An arginine on a strand of UDP-glucose 4-epimerase marked the binding site, pairing with a glutamate of the starting 71-residue minibinder while tyrosines rested against it. All structures and outcomes described here were computed, and none was tested by experiment.

Target sequence: MRNVIVTGSEGLVGSLLTRTLEAQGVEVVRYDLELGQDVRVQKDFAEALSGCEGIVHLAAVSRVIWGEQDPELCWATNVGGTQKVIEAAVEARERPWLVFASSREVYGDAAELPVGEDAAKQAVNVYGRAKIRGEELVHAARADGLRTSVVRLSNVYGSTGDHADRVVPAFTRAAALGGVLRVDGLGHTFDFTHVSDTVAGLVAICEQLHAGEARLPDLHLLTGQPTTLEQLARLALAHAHGQAKLVEAPPRSFDVANFYGDPSRARELLGWRAQVDIRSGVRQMVEDFARELGASEGAAASDPNLERVAAAL

Starting binder sequence: DLEKEVRDEFPDLTDEQVELLVEYIKNTTPKTAEESNKIKKELKEKYGFSDDEIDSIMYLLIFGEFGGYDF

Backbone model:
């Protein structure tokens, strides 16, 4: 590979992918809304795509909660944006290959665990429905002669620069600060995948498409290891600094998310497996937060009249 | 919305008491576990908060601008 465009290049996955490809000598065109670049503006994307041999399409309204807050933007970005990327790819002289980042959210409340790639897609939120539609558009592009891959990601973590209200950053930051970890859902179970493993899998897929592979089936990049929120919190506590503690909070919702996937297809087709287990991934984030926060400006406490607050309680 | 989170955590506070606590939280940012320990000690010894109240305040200091976790 010599030239690749990465949409969503400034996000959790995209930033590490970009650096990884550049370290391998690949020229990367970074394309991200944070850089003033919108995939929905097809003329601009088509210009940026010129000369690229492949596309890694990560740009999305990328969180379920954001999709619920603005369903129309989620659909316009995730479906409309994907359609614009495909249209530009079909029209490009280079006939670039396309990797589409989908999500385990396409499965919804799957009936059987672990979930295989051929399981029914029954999304329960607009984010998942938009990803299903994106998968359909990408698969249809094969009829136009594009080499494509649909890759479903699962609860990716591993950067202190990730969103602070995502559960792994939140728990590991609190652990680093000797704070309180609150668990507000006892049985919530996820397949947390370290971002370095996600990127290694994406690179492996890019290499297969570049070599001429045109028939990759849908793939998970995930660990296959279920982790509950309680287990996640206790792992963070095991590496905490100071006197961090776990407190059970009242549930916000009584629906219990329960997901982990079958990773064997990526193993068989790519020789890929996750290398970072959740224990070491959580430990690393606690240590990274402790180092990074401790290097910044220290807090200065004021002395407001809190006696009146304490007395009222 | 920090004010909402403070009211949810401490529903019996008056508007003035909520404002005082919100102001404290906005101006108190622990950067290390040692700073967190000093804050916990001050909340208990100087102001007389209970251990449960201190847990709530420490949660708000570190996470209080958010209404919950995203997965």
């Amino acid at each position: 590979m010599r030239n690749v465009i990465v949409t969503g290049s400034e996000g959790l996955v995209g930033s590490l992918l970009t650096r990884t490809l550049e370290a391998q000598g690949v020229e990367v065109v970074r394309y991200d809304l944070e850089l003033g670049q919108d995939v929905r503006v097809q003329k601009d994307f088509a210009e940026a795509l010129s000369g690229c041999e492949g596309i890694v399409h990560l740009a999305a309204v990328s969180r379920v909660i954001w999709g619920e807050q603005d369903p129309e933007l989620c659909w316009a970005t995730n479906v409309g944006g994907t359609q614009k990327v495909i249209e530009a790819a079909v029209e490009a002289r280079e006939r670039p290959w396309l990797v589409f980042a989908s999500s385990r959210e396409v499965y919804g409340d799957a009936a059987e665990l672990p979930v295989g790639e051929d399981a029914a897609k029954q999304a329960v939120n607009v984010y998942g429905r938009a990803k299903i539609r994106g998968e359909e558009l990408v698969h249809a592009a094969r009829a136009d002669g594009l080499r494509t891959s649909v890759v479903r990601l699962s609860n990716v973590y591993g950067s202190t620069g990730d969103h602070a209200d995502r559960v792994v950053p939140a728990f590991t930051r609190a652990a680093a600060l000797g704070g309180v970890l609150r668990v507000d859902g006892l049985g919530h179970t996820f397949d947390f995948t370290h971002v370095s493993d996600t990127v290694a899998g994406l690179v492996a897929i890019c290499e297969q498409l570049h070599a001429g592979e045109a028939r990759l089936p849908d793939l998970h990049l995930l660990t296959g290891q279920p982790t509950t929120l309680e287990q996640l919190a206790r792992l963070a506590l095991a590496h905490a600094h100071g006197q961090a503690k776990l407190v059970e909070a009242p549930p916000r919702s009584f629906d219990v998310a329960n997901f982990y996937g079958d990773p064997s297809r990526a193993r068989e087709l790519l020789g890929w497996r996750a290398q970072v287990d959740i224990r070491s991934g959580v430990r690393q984030m606690v240590e990274d937060f402790a180092r990074e926060l401790g290097a910044s400006e220290g807090a200065a406490a004021s002395d407001p009249n809190l006696e009146r607050v304490a007395a009222a309680l | 919305d920090l004010e909402k989170e403070v009211r949810d955590e401490f529903p019996d506070l008056t508007d003035e008491q909520v404002e005082l606590l919100v102001e404290y939280i906005k101006n108190t940012t622990p950067k290390t576990a040692e700073e967190s320990n000093k804050i916990k000690k001050e909340l208990k010894e100087k102001y007389g908060f209970s251990d449960d109240e201190i847990d709530s305040i420490m949660y708000l200091l570190i996470f209080g601008e958010f209404g919950g976790y995203d997965f």

That arginine, R182, met binder residues E9, Y59 and Y69. The binder's tail lay along target V167, its third helix bonded to the target backbone around G178, and several of its nonpolar side chains covered the target helix bearing L306 and V309. Each step applied one or more swaps to the reference, the best binder up to that point.

## Step 1: T29I

Binder T29, in a loop, only grazed target A299. With isoleucine there, the design was predicted to bind far more weakly and could not be placed reliably on the target. So slight a contact did not explain the loss, although the threonine hydroxyl may have helped shape the loop.

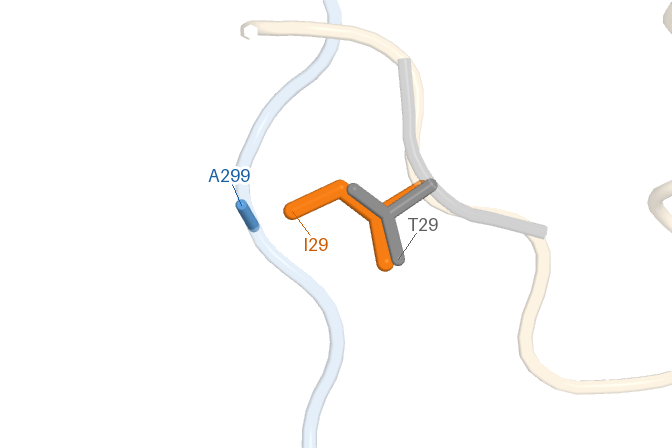
T29I beside target A299, with the old side chain in gray, the new one in orange and the target residue in blue. In every panel, a dashed line is a polar contact in that particular model; a bond that most other predictions lack is treated as absent in the text.

## Step 2: L20A+F63I

In the binder, L20 of helix 2 rested on target V309, and F63 of helix 4 on target D165 and A170. The pair came out far behind in the prediction. No dependable complex emerged, perhaps because smaller side chains thinned the packing at separate patches.

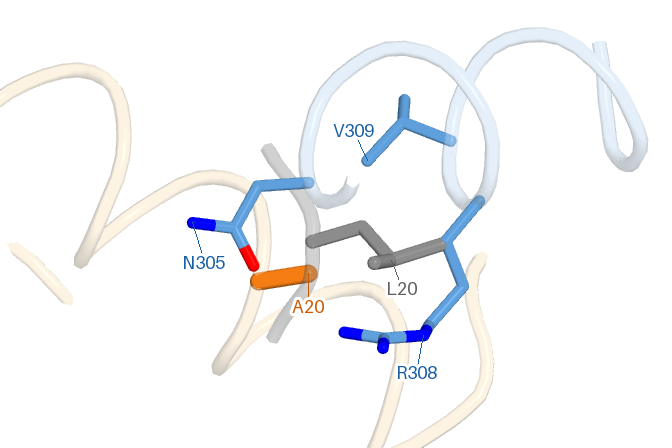
L20A with target N305, R308 and V309.

## Step 3: E16L

On binder helix 2, E16 formed a salt bridge with target R308. Predicted affinity was higher with leucine, and the swap was kept. L16 hardly reached R308, while binder Y24 gained contact with target A301. An exposed salt bridge often contributes little, and leucine may have steadied the helix or relieved repulsion within this acidic binder.

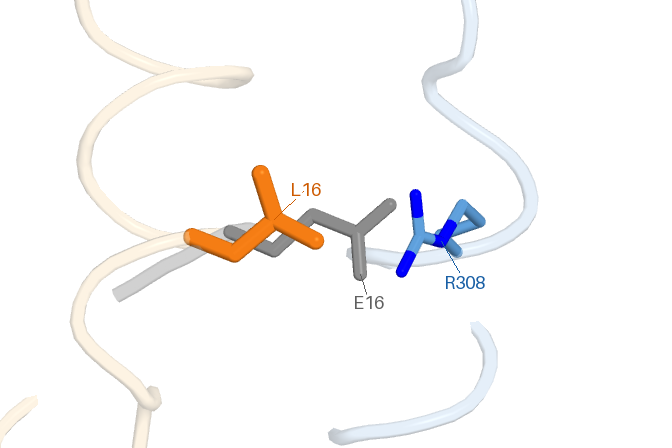
E16L beside target R308.

## Step 4: N37E+Y59F

Binder N37, on helix 3, brushed target Q243, while Y59, on helix 4, lay against target V180 and R182. This design outperformed the reference in silico and replaced it. E37 packed against Q243 and hydrogen-bonded to its backbone, whereas F59 retained only R182. Glutamate's longer reach was a plausible cause, though neither swap was tested alone.

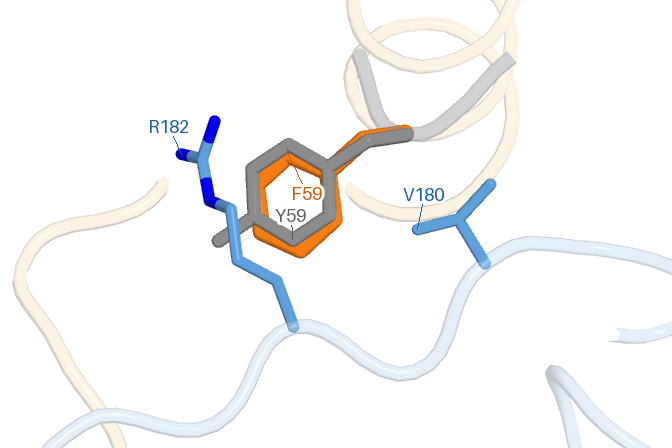
Y59F with target V180 and R182.

## Step 5: L20Y+T32V

Binder L20 now touched target N305 and V309, and the binder loop residue T32 skimmed target L177 and G294. Predicted affinity was much lower after the swaps, and the binding geometry became uncertain. Tyrosine may have been too bulky beside the target helix, or the loop may have needed its polar threonine.

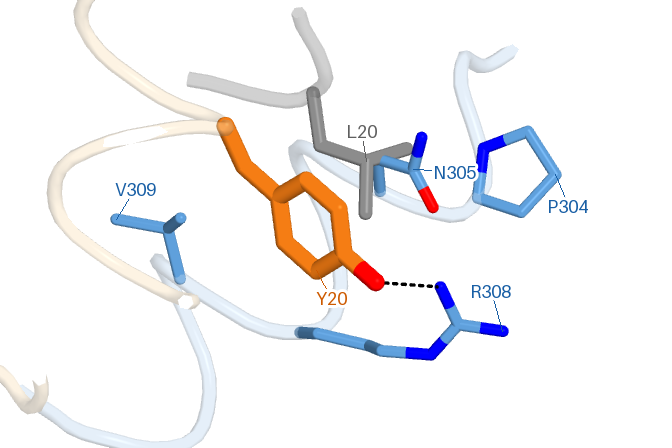
L20Y with target P304, N305, R308 and V309.

## Step 6: S36A+Y47H

On binder helix 3, S36 hydrogen-bonded to the backbone of target L177, and Y47 covered target D303, L306 and E307. The variant underperformed by a wide margin in silico. Lacking a hydroxyl, A36 lost the bond, and the smaller H47 no longer reached D303. Either loss could have mattered.

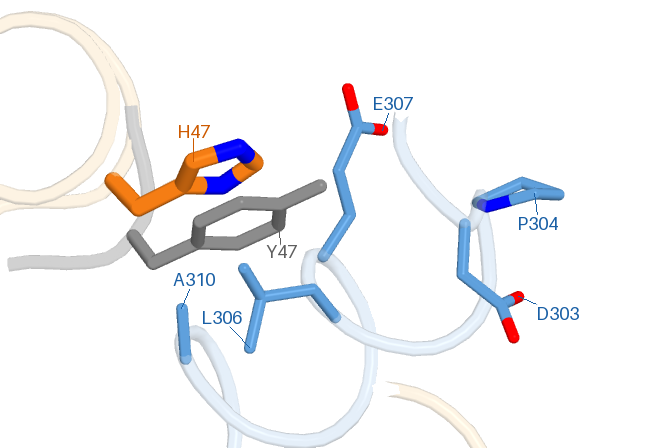
Y47H with target D303, P304, L306, E307 and A310.

## Step 7: E37Q+F49W

Binder E37 held the backbone of target Q243, and F49, in a binder loop, sat among target L306, V309, A310 and L313. The design was predicted to bind more weakly. Q37 scarcely met Q243, W49 lost V309, and binder F10, L13 and E53 also shed contacts at that patch. The larger ring may have displaced its neighbours, but the missing hydrogen bond was another candidate.

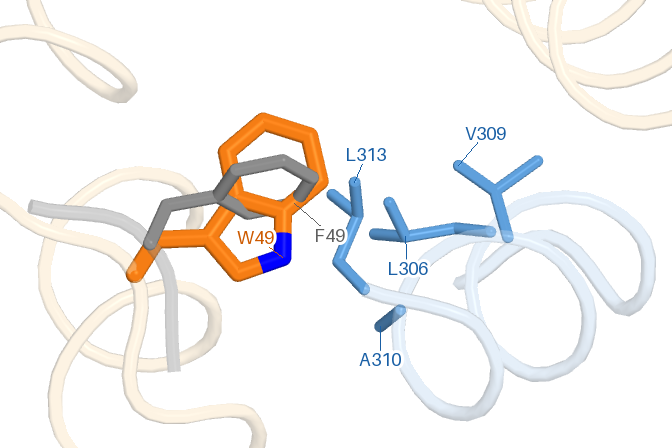
F49W with target L306, V309, A310 and L313.

## Step 8: K40L+F71L

K40, on binder helix 3, bonded to the backbone of target G178 and Q243. The binder's last residue, F71, nestled against target V167, F190 and L229, its backbone bonding to N155 and R166. The double swap fell far behind in the prediction, with no trustworthy placement. Leucine offered neither lysine's amino group nor phenylalanine's broad ring, so both anchors may have suffered.

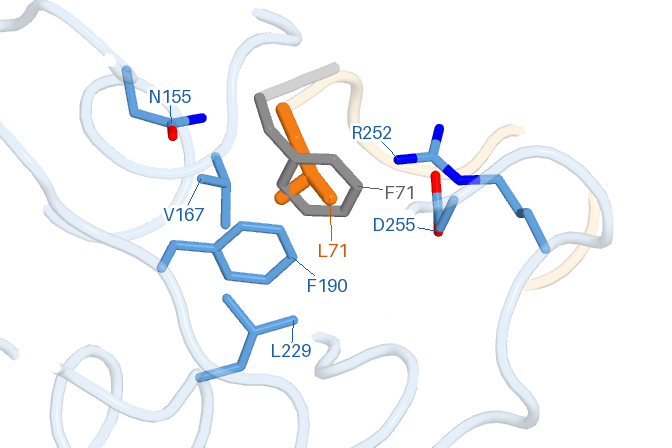
F71L with target N155, V167, F190, L229, R252 and D255.

## Step 9: E9M+M58R

E9, on binder helix 1, made the salt bridge to target R182, while M58, on helix 4, lightly touched target V180. Much weaker binding was predicted. M9 still lay against R182 but could not pair with its charge. R58 bonded to the backbone of target G178 and Q243, and binder E37 lost its hold on Q243, suggesting that arginine had crowded an already occupied site.

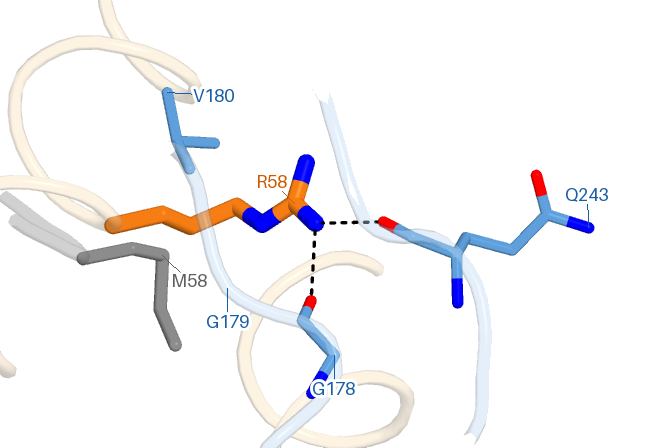
M58R with target G178, G179, V180 and Q243.

## Step 10: E23L+K40A

Binder E23, on helix 2, had no lasting target contact, whereas K40 bridged the backbone of target G178 and Q243. Predicted affinity dropped sharply. L23 just grazed target N305, A40 made no consistent contact, and binder E37 let go of Q243. The lysine may have positioned E37 besides making its own bonds, although a cost from E23L could not be excluded.

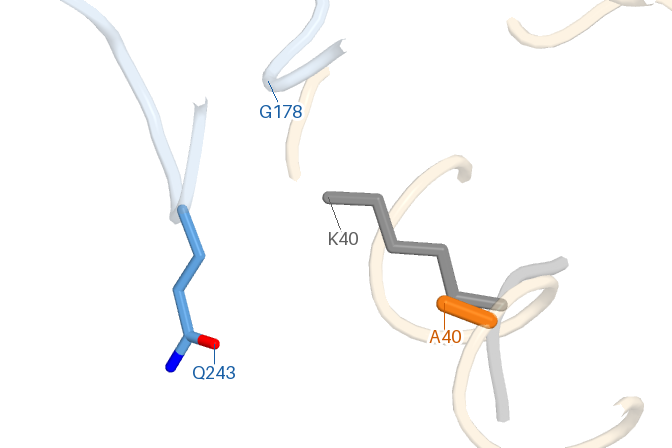
K40A with target G178 and Q243.

## Step 11: E53Q+F63K

On binder helix 4, E53 leaned on target L313, and F63 on target A170 and A174. This pair came out behind in the prediction. Q53 preserved its contact, but K63 left the alanines and only brushed target R173. A positive charge probably suited this nonpolar surface poorly, especially beside an arginine.

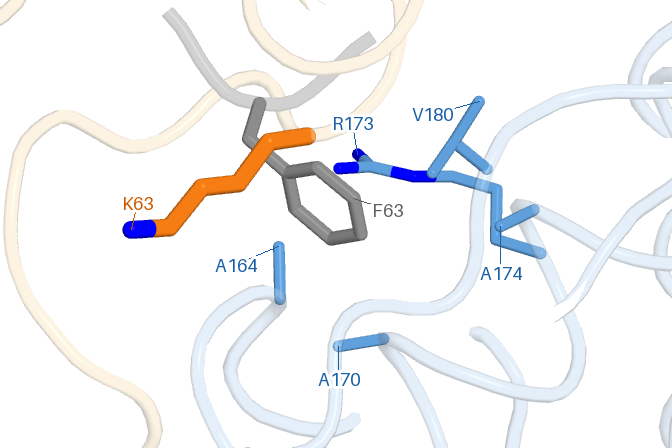
F63K with target A164, A170, R173, A174 and V180.

## Step 12: L16F

Binder L16 made only glancing contact with target R308. Phenylalanine left predicted affinity essentially unchanged, so leucine stayed. F16 found no stable partner, though binder Q17 bonded to the R308 backbone. The tie suggested that the earlier gain here owed more to removing glutamate than to any particular packing.

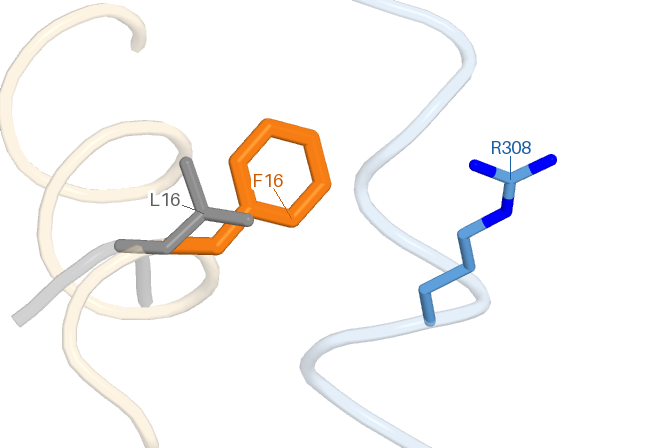
L16F beside target R308.

## Step 13: A33K

A33, on binder helix 3, was tucked against target L177 and H241. Lysine underperformed heavily in silico. It kept these partners, but binder E37 lost its hydrogen bond to target Q243. The long side chain may have shifted the helix or drawn the nearby glutamate away.

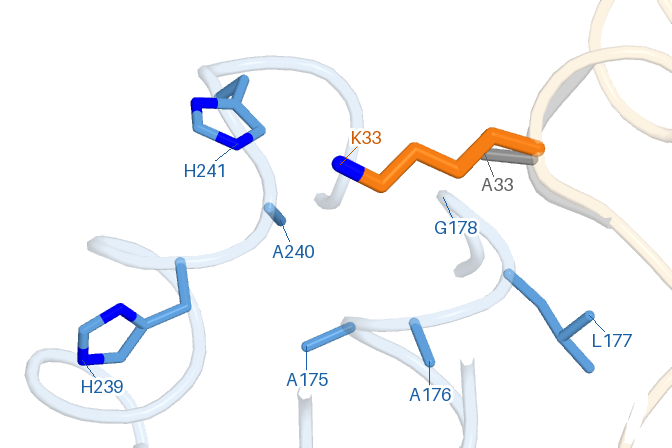
A33K with target A175 to G178 and H239 to H241.

## Step 14: E53D+F59Y

Binder E53 touched target L313, and F59, here returned to its original tyrosine, touched target R182. The design was predicted to bind more tightly and became the reference. Both positions kept their partners. Elsewhere, binder F66 gained packing against target A164 and D165, and binder Y69 traded packing on R182 for a hydrogen bond to the backbone of target D184. The tail may have settled more favorably, but neither swap could be credited alone.

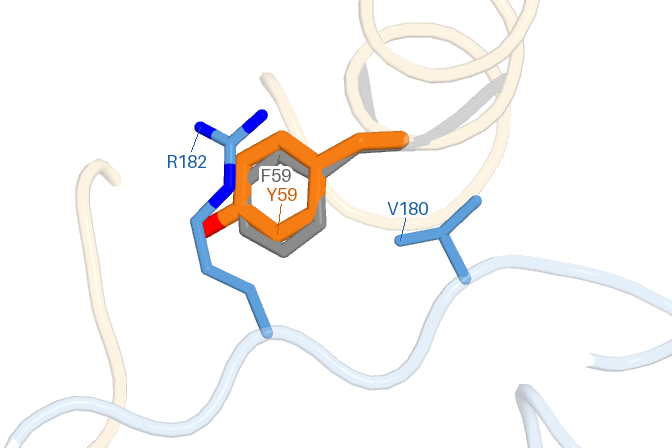
F59Y with target V180 and R182.

## Step 15: L21M+A33E

Binder L21, on helix 2, skimmed target L306 and V309, while A33 still lay against target L177 and H241. Predicted affinity was far lower for this pair. M21 grazed only V309, and E33 added contacts with target G178 and Q243 and a bond to the H241 backbone. However, binder E37 and Y69 lost their bonds to the backbone of Q243 and D184, respectively. As with lysine, bulk at position 33 may have disturbed its surroundings.

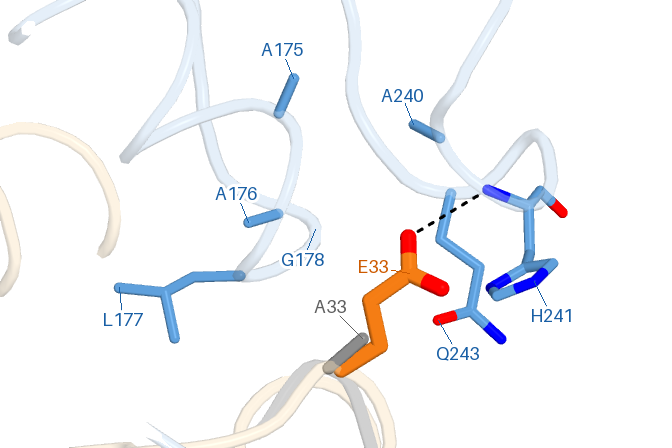
A33E with target A175 to G178, A240, H241 and Q243.

## What the predictions favored

The best design came from step 14. It carried E16L+N37E+E53D and was predicted to bind far more tightly than the starting binder, with a confidently modelled interface.

Final binder sequence: DLEKEVRDEFPDLTDLQVELLVEYIKNTTPKTAEESEKIKKELKEKYGFSDDDIDSIMYLLIFGEFGGYDF

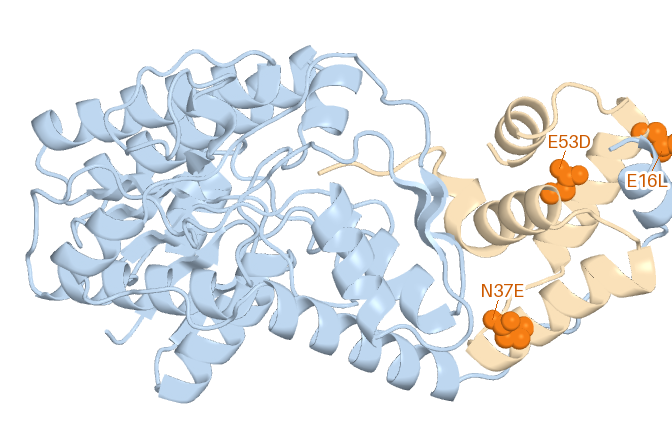
The final complex, with the target in pale blue, the binder in pale orange and side chains that differ from the start as orange spheres.

The predictions favored nonpolar cover for target L306, V309, A310 and L313, supplied by binder F10, L13, L20, Y47 and F49. The target backbone at L177, G178 and Q243 was best served by hydrogen-bonding side chains, binder S36, E37 and K40, with a small alanine at position 33. Target R182 was matched by an acid at binder position 9 and an aromatic ring at 59. Binder F63, Y69 and F71 laid rings on the surface around target V167 and A170, and binder D70 paired with target R63. At the rim, binder position 16 did better as a nonpolar residue than as glutamate.

The predictions disfavored long charged side chains at binder positions 33, 58 and 63, resizing L20, Y47, F49 or F71, removing the polar groups of S36 or K40, and isoleucine at position 29. Of these warnings, only T29I and A33K rested on single swaps, and the others were inferred from pairs. Designs that added hydrogen bonds still fell behind when established ones were lost.